Interviewer: The target is a DUF2442 domain-containing protein from the Terrabacteria group, with this sequence: MIPKLFQVKPLEGYRLLLEYSNGEKRILDTSYWLEKPMYQELKNVTLFNTVKISGITVMWVNGQDIAPDDLYEYSLPVAVSVII

The starting minibinder is: GPKSDELERRLRELGLEPKKNAPNGEELQKKLFLVARILYYIAQPGFDRETVEKVLAGARTELENLSDEELAAFPNGEAIKEALLEKIDEVEAQ

The predicted pose of the binder on its target:
């Protein structure tokens, strides 16, 4: 069961810091989505920085989101992200 | 959404439609539409002040980086730019 996401912060390089209710902190590199035509607007840094919690996931002000399972599955624990 | 689509329609009517044969007109139009959409939504309640300030600073930088030649792709480009900068000031003050 995926824990509840409660905070998101945009980081440099189109990454997201994700904080979960069970204490996990994870970093998502959004490059996978930015390669897709429908997500190309997120390459605008000003738009990227509008990310906020929306329900159990994140949303940008243009209405785009990422599936909550993908946020968890494709992110890495912060400790792992520092090593790599 | 429907309100952001109406904003784009109104901006086209005010002159944010590229002149015929403007070399980068469509790309610049998309950029300016995006700025307008961002400003429309960031003005809504629910964003913390730090986020609003960061987004407004980014939007201002994008607008101020437009050259006179780029804005000349549009009949009222400079006026639209100034209107968007005024909106930034308005949101910043709330």
């Amino acid at each position: 069961m995926i824990p509840k996401l409660f905070q998101v912060k945009p980081l440099e390089g189109y990454r997201l810091l994700l904080e979960y209710s069970n204490g996990e902190k994870r970093i998502l590199d959004t490059s996978y989505w930015l390669e897709k035509p429908m997500y190309q607007e997120l390459k605008n840094v000003t738009l990227f920085n509008t990310v906020k919690i929306s329900g159990i996931t994140v949303m940008w002000v243009n209405g785009q989101d990422i599936a909550p399972d993908d946020l968890y599955e494709y992110s890495l624990p912060v400790a792992v992200s520092v090593i790599i | 959404g429907p309100k952001s689509d109406e904003l784009e329609r109104r901006l086209r009517e005010l002159g944010l439609e590229p002149k015929k044969n403007a070399p980068n007109g469509e790309e610049l139009q998309k950029k300016l539409f995006l700025v307008a959409r961002i400003l429309y939504y960031i003005a809504q309640p629910g964003f913390d002040r730090e986020t609003v300030e960061k987004v407004l600073a980014g939007a201002r930088t994008e607008l101020e980086n437009l050259s006179d030649e780029e804005l000349a792709a549009f009949p009222n480009g400079e006026a639209i730019k100034e209107a968007l900068l005024e909106k930034i000031d308005e949101v910043e003050a709330q």

Designer: Every structure and binding effect here comes from computational prediction, not laboratory measurement.

Interviewer: Is binding gained or reduced with Y41E in the binder?

Designer: Gained, by a large predicted margin. The starting design has no reliable placement on the target, whereas this variant settles with E41, in the binder's second helix, against target V61. Glutamate's flexible carbon stem may fit beside that valine more easily than a broad tyrosine ring. This variant becomes the parent, the design on which further changes are made and judged.

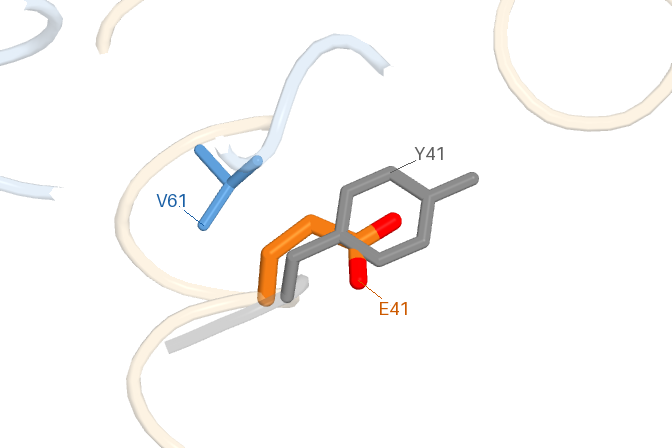
Binder change Y41E is shown beside target V61, with the old side chain gray, the new one orange and the target residue blue. Here and below, any dashes link polar atoms that lie close in one sampled model; the text follows the consensus of the predictions, so the two can differ.

Interviewer: Would the I38K and V55A variant hurt the binder's grip?

Designer: Yes, predicted binding falls sharply, so the parent stays. In the parent, I38 rests against target T46 and L47, while V55, in the third helix, meets target N49 and T50. The variant has no dependable pose. Putting a charge in a nonpolar contact and shrinking the valine could each be responsible.

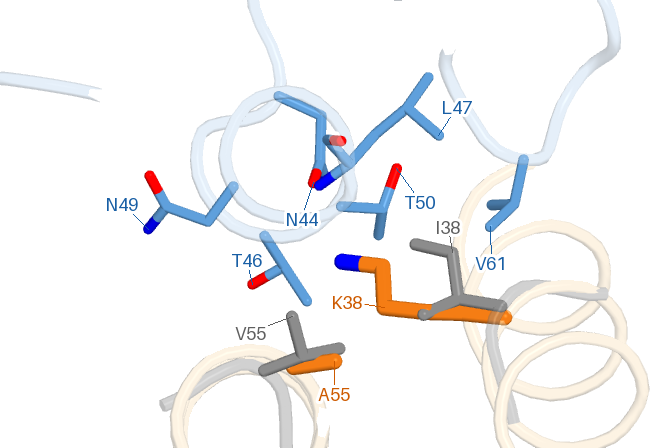
I38K and V55A are overlaid on the parent's pose near target T46, L47, N49 and T50.

Interviewer: Does L34N with F47W strengthen binding?

Designer: No, it is predicted to get much weaker, and the placement becomes uncertain. The parent's L34, in the second helix, lies against target N44 and L47, and its loop residue F47 against target K52 and V61. Asparagine offers less nonpolar surface, and tryptophan may be too bulky. Neither change is kept.

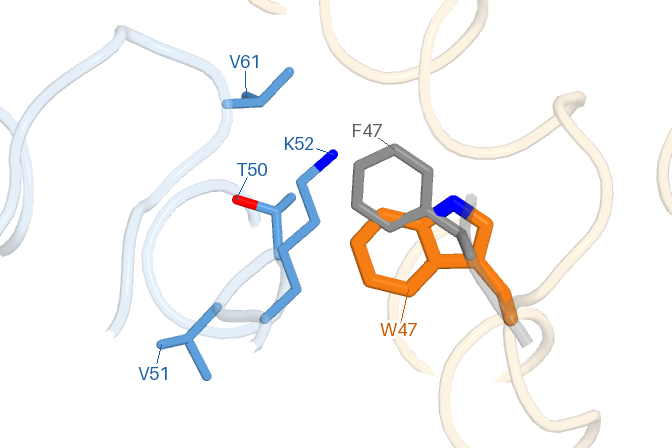
F47W is shown with target T50, V51, K52 and V61.

Interviewer: Is binding gained or reduced with E41F and V55Q?

Designer: Greatly reduced in the prediction, with no clear docking position. An aromatic ring returns to the spot beside target V61, recalling the starting tyrosine. But a longer, polar glutamine also replaces the valine against target N49 and T50, so the ring alone cannot be blamed.

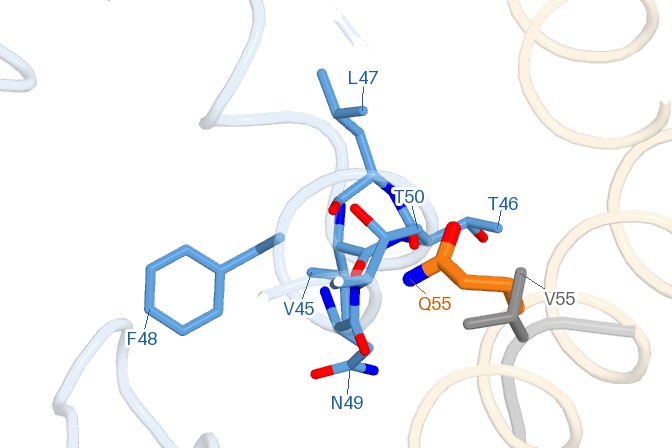
V55Q is overlaid on the parent's pose near target T46, N49 and T50.

Interviewer: Would E41K with E62S hurt the grip?

Designer: Yes, it is expected to weaken binding. Lysine still lies against target V61, so that contact tolerates either charge. The parent's E62, in the third helix, hydrogen bonds to target N44 and T46, whereas serine only grazes T46. Its shorter reach is a plausible cause, though the charge reversal may contribute.

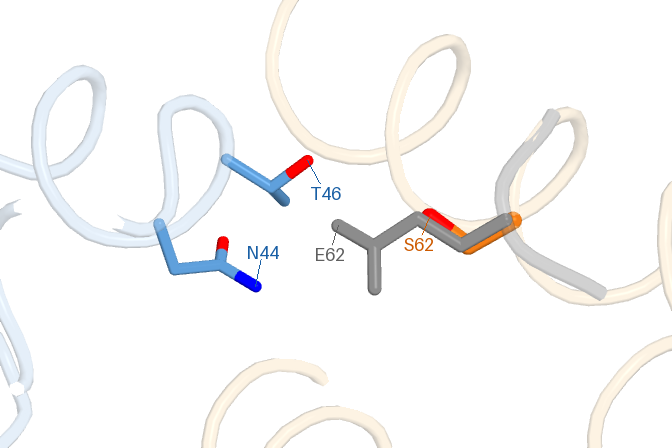
E62S is shown with target N44 and T46.

Interviewer: Does R37Y with F47P strengthen binding?

Designer: No, modelled binding is far weaker, and no trustworthy pose emerges. Binder R37, in the second helix, only brushes target N62, so it has little contact to lose. Proline removes the ring lying against target K52 and V61 and constrains the loop backbone, making it the likelier culprit.

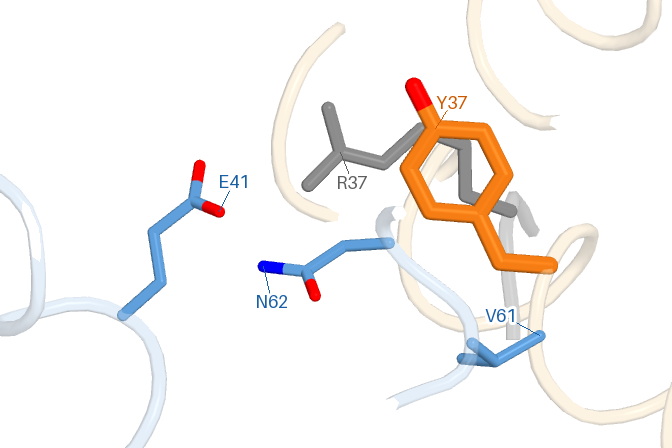
R37Y is shown with target E41, V61 and N62.

Interviewer: Is binding gained or reduced with E41R and F47L?

Designer: Heavily reduced, by prediction, with no settled placement. Both binder positions touch target V61 in the parent. Leucine is nonpolar but lacks phenylalanine's flat face, and arginine brings a bulky positive group. Either could disturb the packing around that valine.

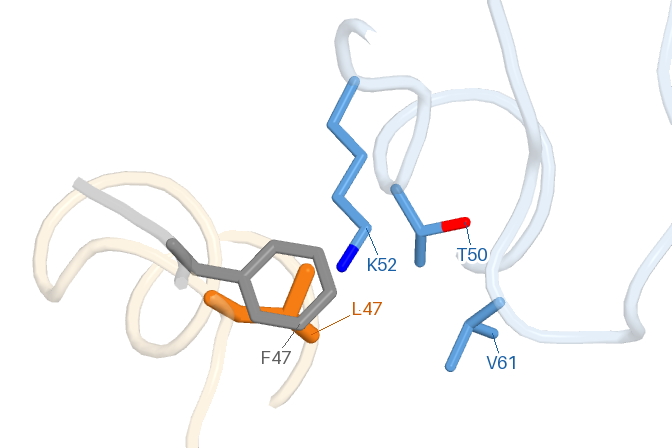
F47L is shown with target T50, K52 and V61.

Interviewer: Would the L34A and V55N variant hurt the grip?

Designer: Yes, severely in the prediction, and the pose becomes unreliable. Alanine probably cannot reach target N44 and L47 as leucine does. Asparagine is close to valine in size but polar, and its amide may find no good partner beside target N49 and T50.

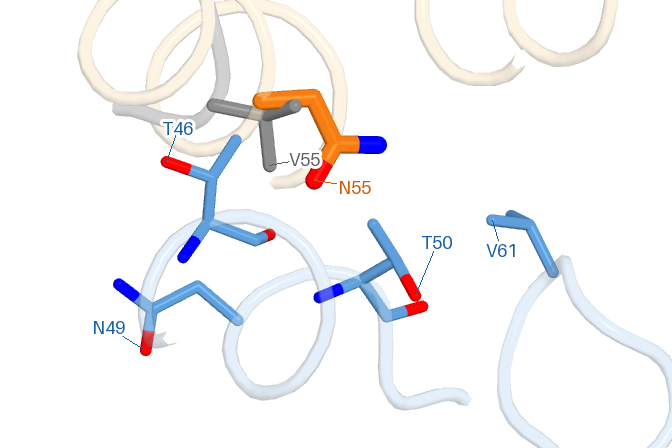
V55N is overlaid on the parent's pose near target T46, N49, T50 and V61.

Interviewer: Does R37F with G58S strengthen binding?

Designer: Yes, predicted binding strengthens, and this becomes the parent. Where arginine only skims target N62, F37 rests against the nonpolar target V61. In the third helix, glycine hardly reaches target T46, while S58 sits against it and forms a hydrogen bond.

Elsewhere, the backbone of binder G46 gains a hydrogen bond to target K52, and binder K54 meets target P10 and bonds to its backbone. Both changes add contact, so the credit cannot be assigned to one.

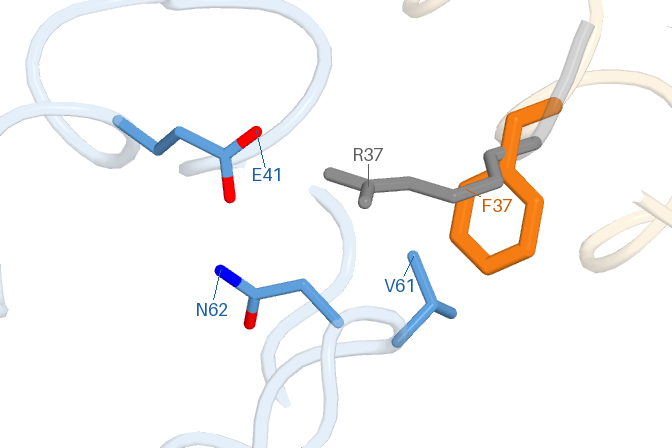
R37F is shown with target E41, V61 and N62.

Interviewer: Is binding gained or reduced with F47A and E50L?

Designer: Predicted binding is much reduced, leaving no convincing pose. Binder E50, in the third helix, has only a glancing contact with target K9. Alanine strips away the ring that covers target K52 and V61, which looks like the larger loss.

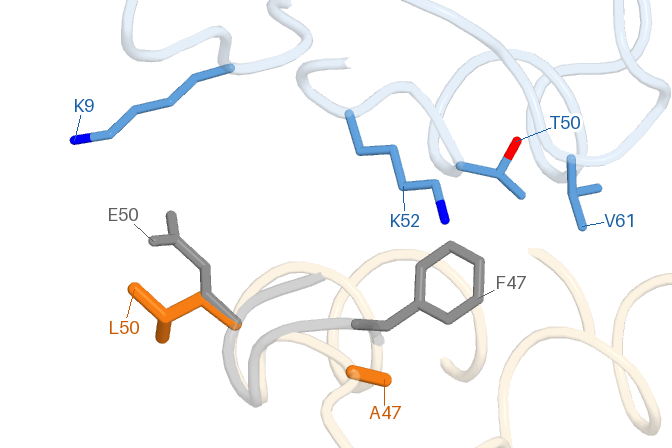
F47A and E50L are shown with target K9, T50, K52 and V61.

Interviewer: Would F47D with V55S hurt the grip?

Designer: Yes, the computed loss is large, and the placement is again uncertain. Aspartate could in principle pair with target K52, but it offers little surface to target V61. Serine likewise offers less than valine to target N49 and T50. Small polar groups seem poor substitutes for this nonpolar pair.

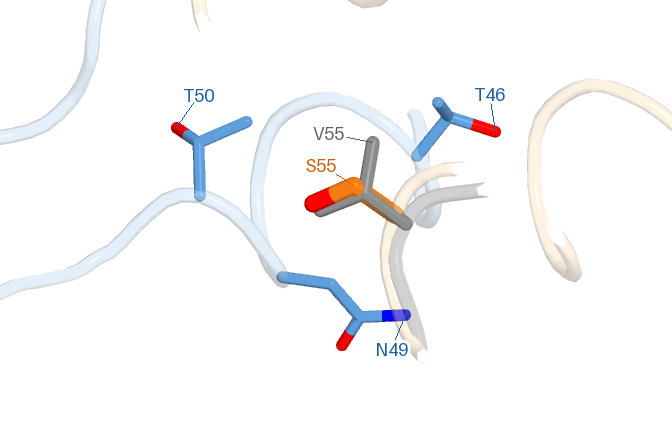
V55S is overlaid on the parent's pose near target T46, N49 and T50.

Interviewer: Does L34I with E50G strengthen binding?

Designer: No, it is predicted to be far weaker. Isoleucine only grazes target N44, where leucine sits snugly. Glycine gives up the faint contact with target K9, and binder G46 loses its backbone bond to target K52. Isoleucine's different branching could matter, as could glycine's tendency to loosen a helix.

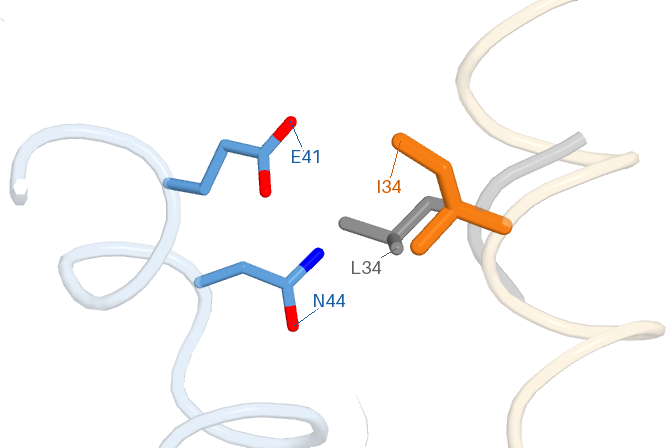
L34I is shown with target E41 and N44.

Interviewer: Is binding gained or reduced with N24G and K54R?

Designer: Gained, according to the prediction, and both changes pass into the new parent. Binder position 24 is in a loop and has no consistent target contact before or after. In the third helix, R54 lies against target P10 and N49 as lysine does, but lacks its hydrogen bond to the P10 backbone. The contacts do not explain this gain.

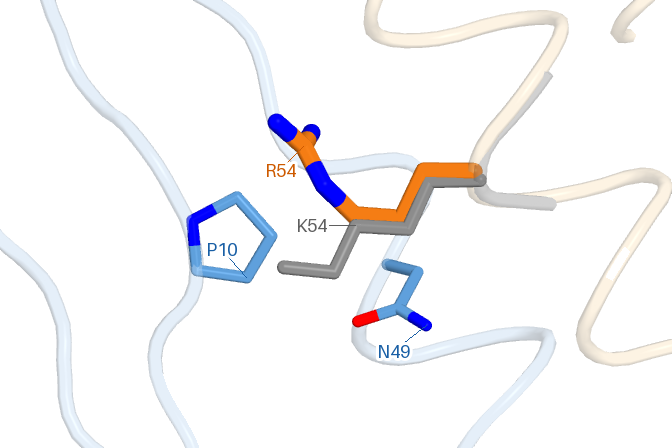
K54R is shown with target P10 and N49.

Interviewer: Would I38M alone hurt the grip?

Designer: Yes, modelled binding drops steeply, and this single change leaves the binder without a reliable pose. Methionine is nonpolar too, but longer, unbranched and more flexible. That suggests the surface at target T46 and L47 needs isoleucine's shape as well as its greasiness, which also fits the earlier variant carrying I38K.

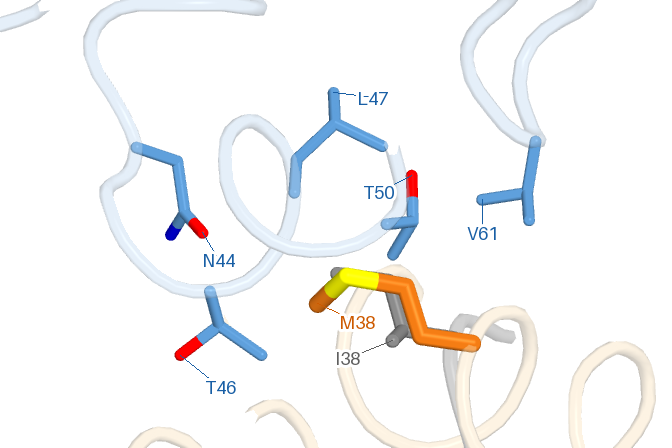
I38M is shown with target N44, T46, L47, T50 and V61.

Interviewer: Does S58I strengthen binding?

Designer: No, expected binding gets weaker. In the current parent, S58 touches target T46 and hydrogen bonds to target N49. Isoleucine spreads across target V45, T46 and N49 but has no hydroxyl. Binder R54 gains a bond to target N49, yet the bonds from binder G46 to target K52 and binder E62 to target N44 disappear. The extra bulk may nudge the interface out of alignment.

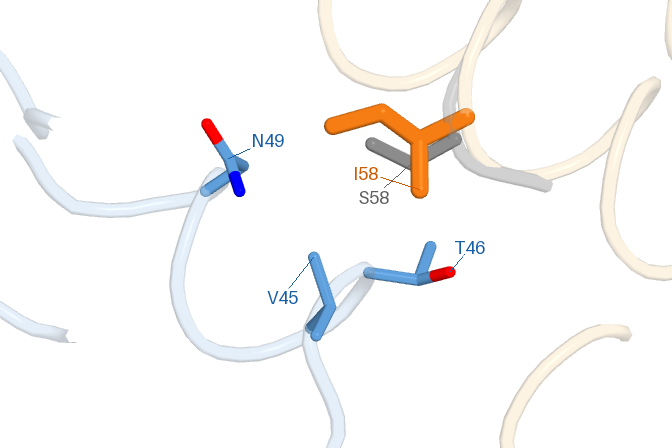
S58I is shown with target V45, T46 and N49.

Interviewer: Is binding gained or reduced with L34I by itself?

Designer: Strongly reduced in the prediction. Leucine in this parent lies against target E41 and N44. Isoleucine merely brushes N44, and binder E62 loses its bond to that same residue. So L34I does harm without E50G, probably because branching next to the backbone puts its bulk in a less useful place.

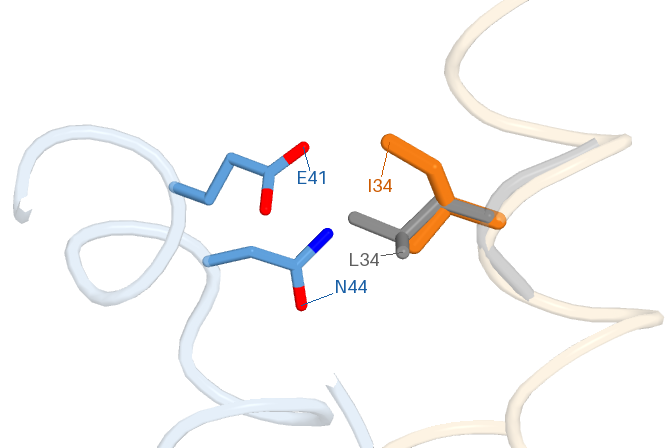
L34I is shown beside target E41 and N44.

Interviewer: Would the E50Q and E62D variant hurt the grip?

Designer: Yes, it is predicted to weaken binding. Binder Q50 skims target K9 just as glutamate does. D62 keeps the hydrogen bond to target T46 but loses the one to target N44, while the backbone of binder S58 gains one to T46. Aspartate has glutamate's charge but is a carbon shorter, so reach seems to matter, as with E62S, though neither change appears alone.

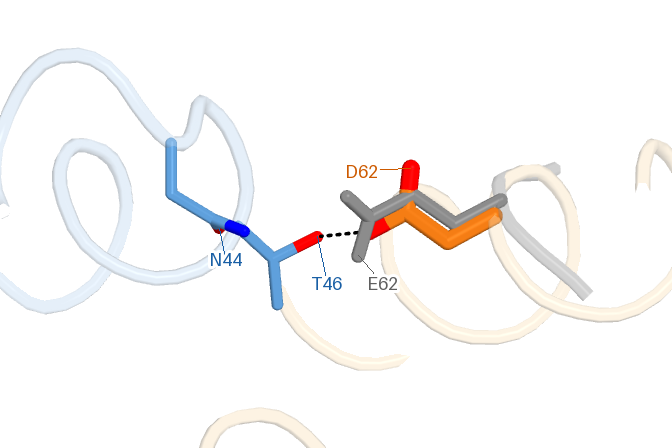
E62D is shown with target N44 and T46.

Interviewer: Does L34R with S58E strengthen binding?

Designer: No, computed binding is far weaker, with no credible placement. Arginine might seem suited to the acidic target E41, but it replaces leucine's fit against that residue and target N44. Glutamate puts a larger, charged group where serine meets target T46 and N49. Either may crowd the interface, and the parent stays.

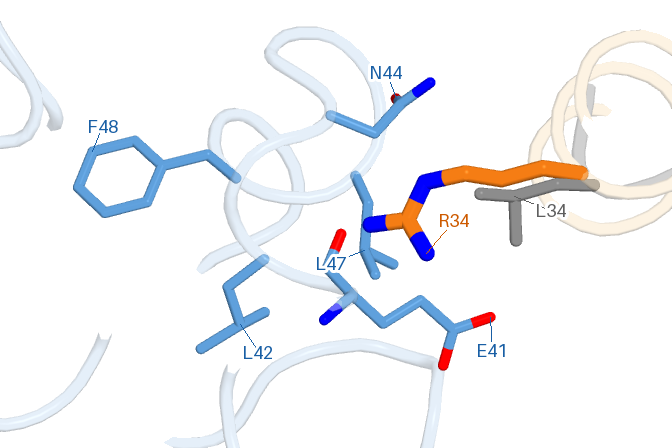
L34R is overlaid on the parent's pose near target E41, L42, N44, L47 and F48.

Interviewer: Which design comes out best overall?

Designer: The one carrying Y41E, R37F, G58S, N24G and K54R. Its interface is confidently modelled, and its predicted binding is far better than the starting design's.

Its sequence is: GPKSDELERRLRELGLEPKKNAPGGEELQKKLFLVAFILYEIAQPGFDRETVERVLASARTELENLSDEELAAFPNGEAIKEALLEKIDEVEAQ

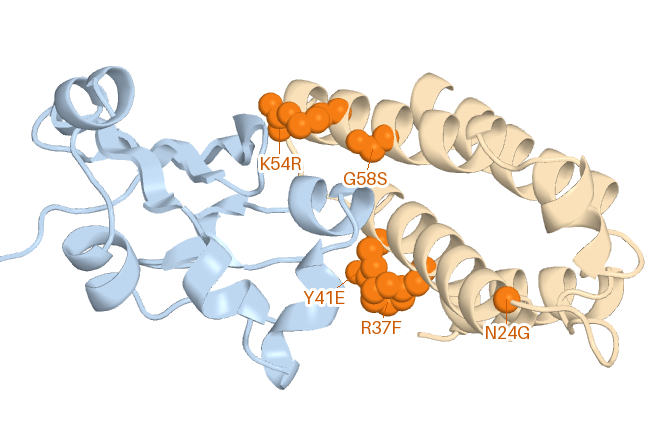
The whole final complex is shown with the target pale blue, the binder pale orange and the side chains that differ from the start as orange spheres.

Interviewer: What does this target want from a binder?

Designer: The predictions favor closely fitted nonpolar side chains supported by hydrogen bonds. On the binder's second helix, that means leucine at 34 against target E41 and N44, and isoleucine at 38 against target T46 and L47. Around target V61, they favor binder glutamate at 41 and phenylalanines at 37 and 47. Binder F47 also meets target K52, which bonds to the backbone of binder G46.

On the third helix, they favor a compact valine at 55 against target N49 and T50, a small serine at 58 beside target T46 and N49, and a glutamate at 62 long enough to bond to target N44 and T46. Binder R54 covers target P10 and N49, though its benefit cannot be separated from N24G.

The clearest things to avoid in the binder are tyrosine at 41, isoleucine at 34 or 58, and methionine at 38. Every variant that replaces F47 or V55, or shortens E62, also loses predicted binding, although each carries a second change. Where a side chain already fits this surface, the predictions favor keeping its shape, since even a chemically similar substitute can cost a great deal.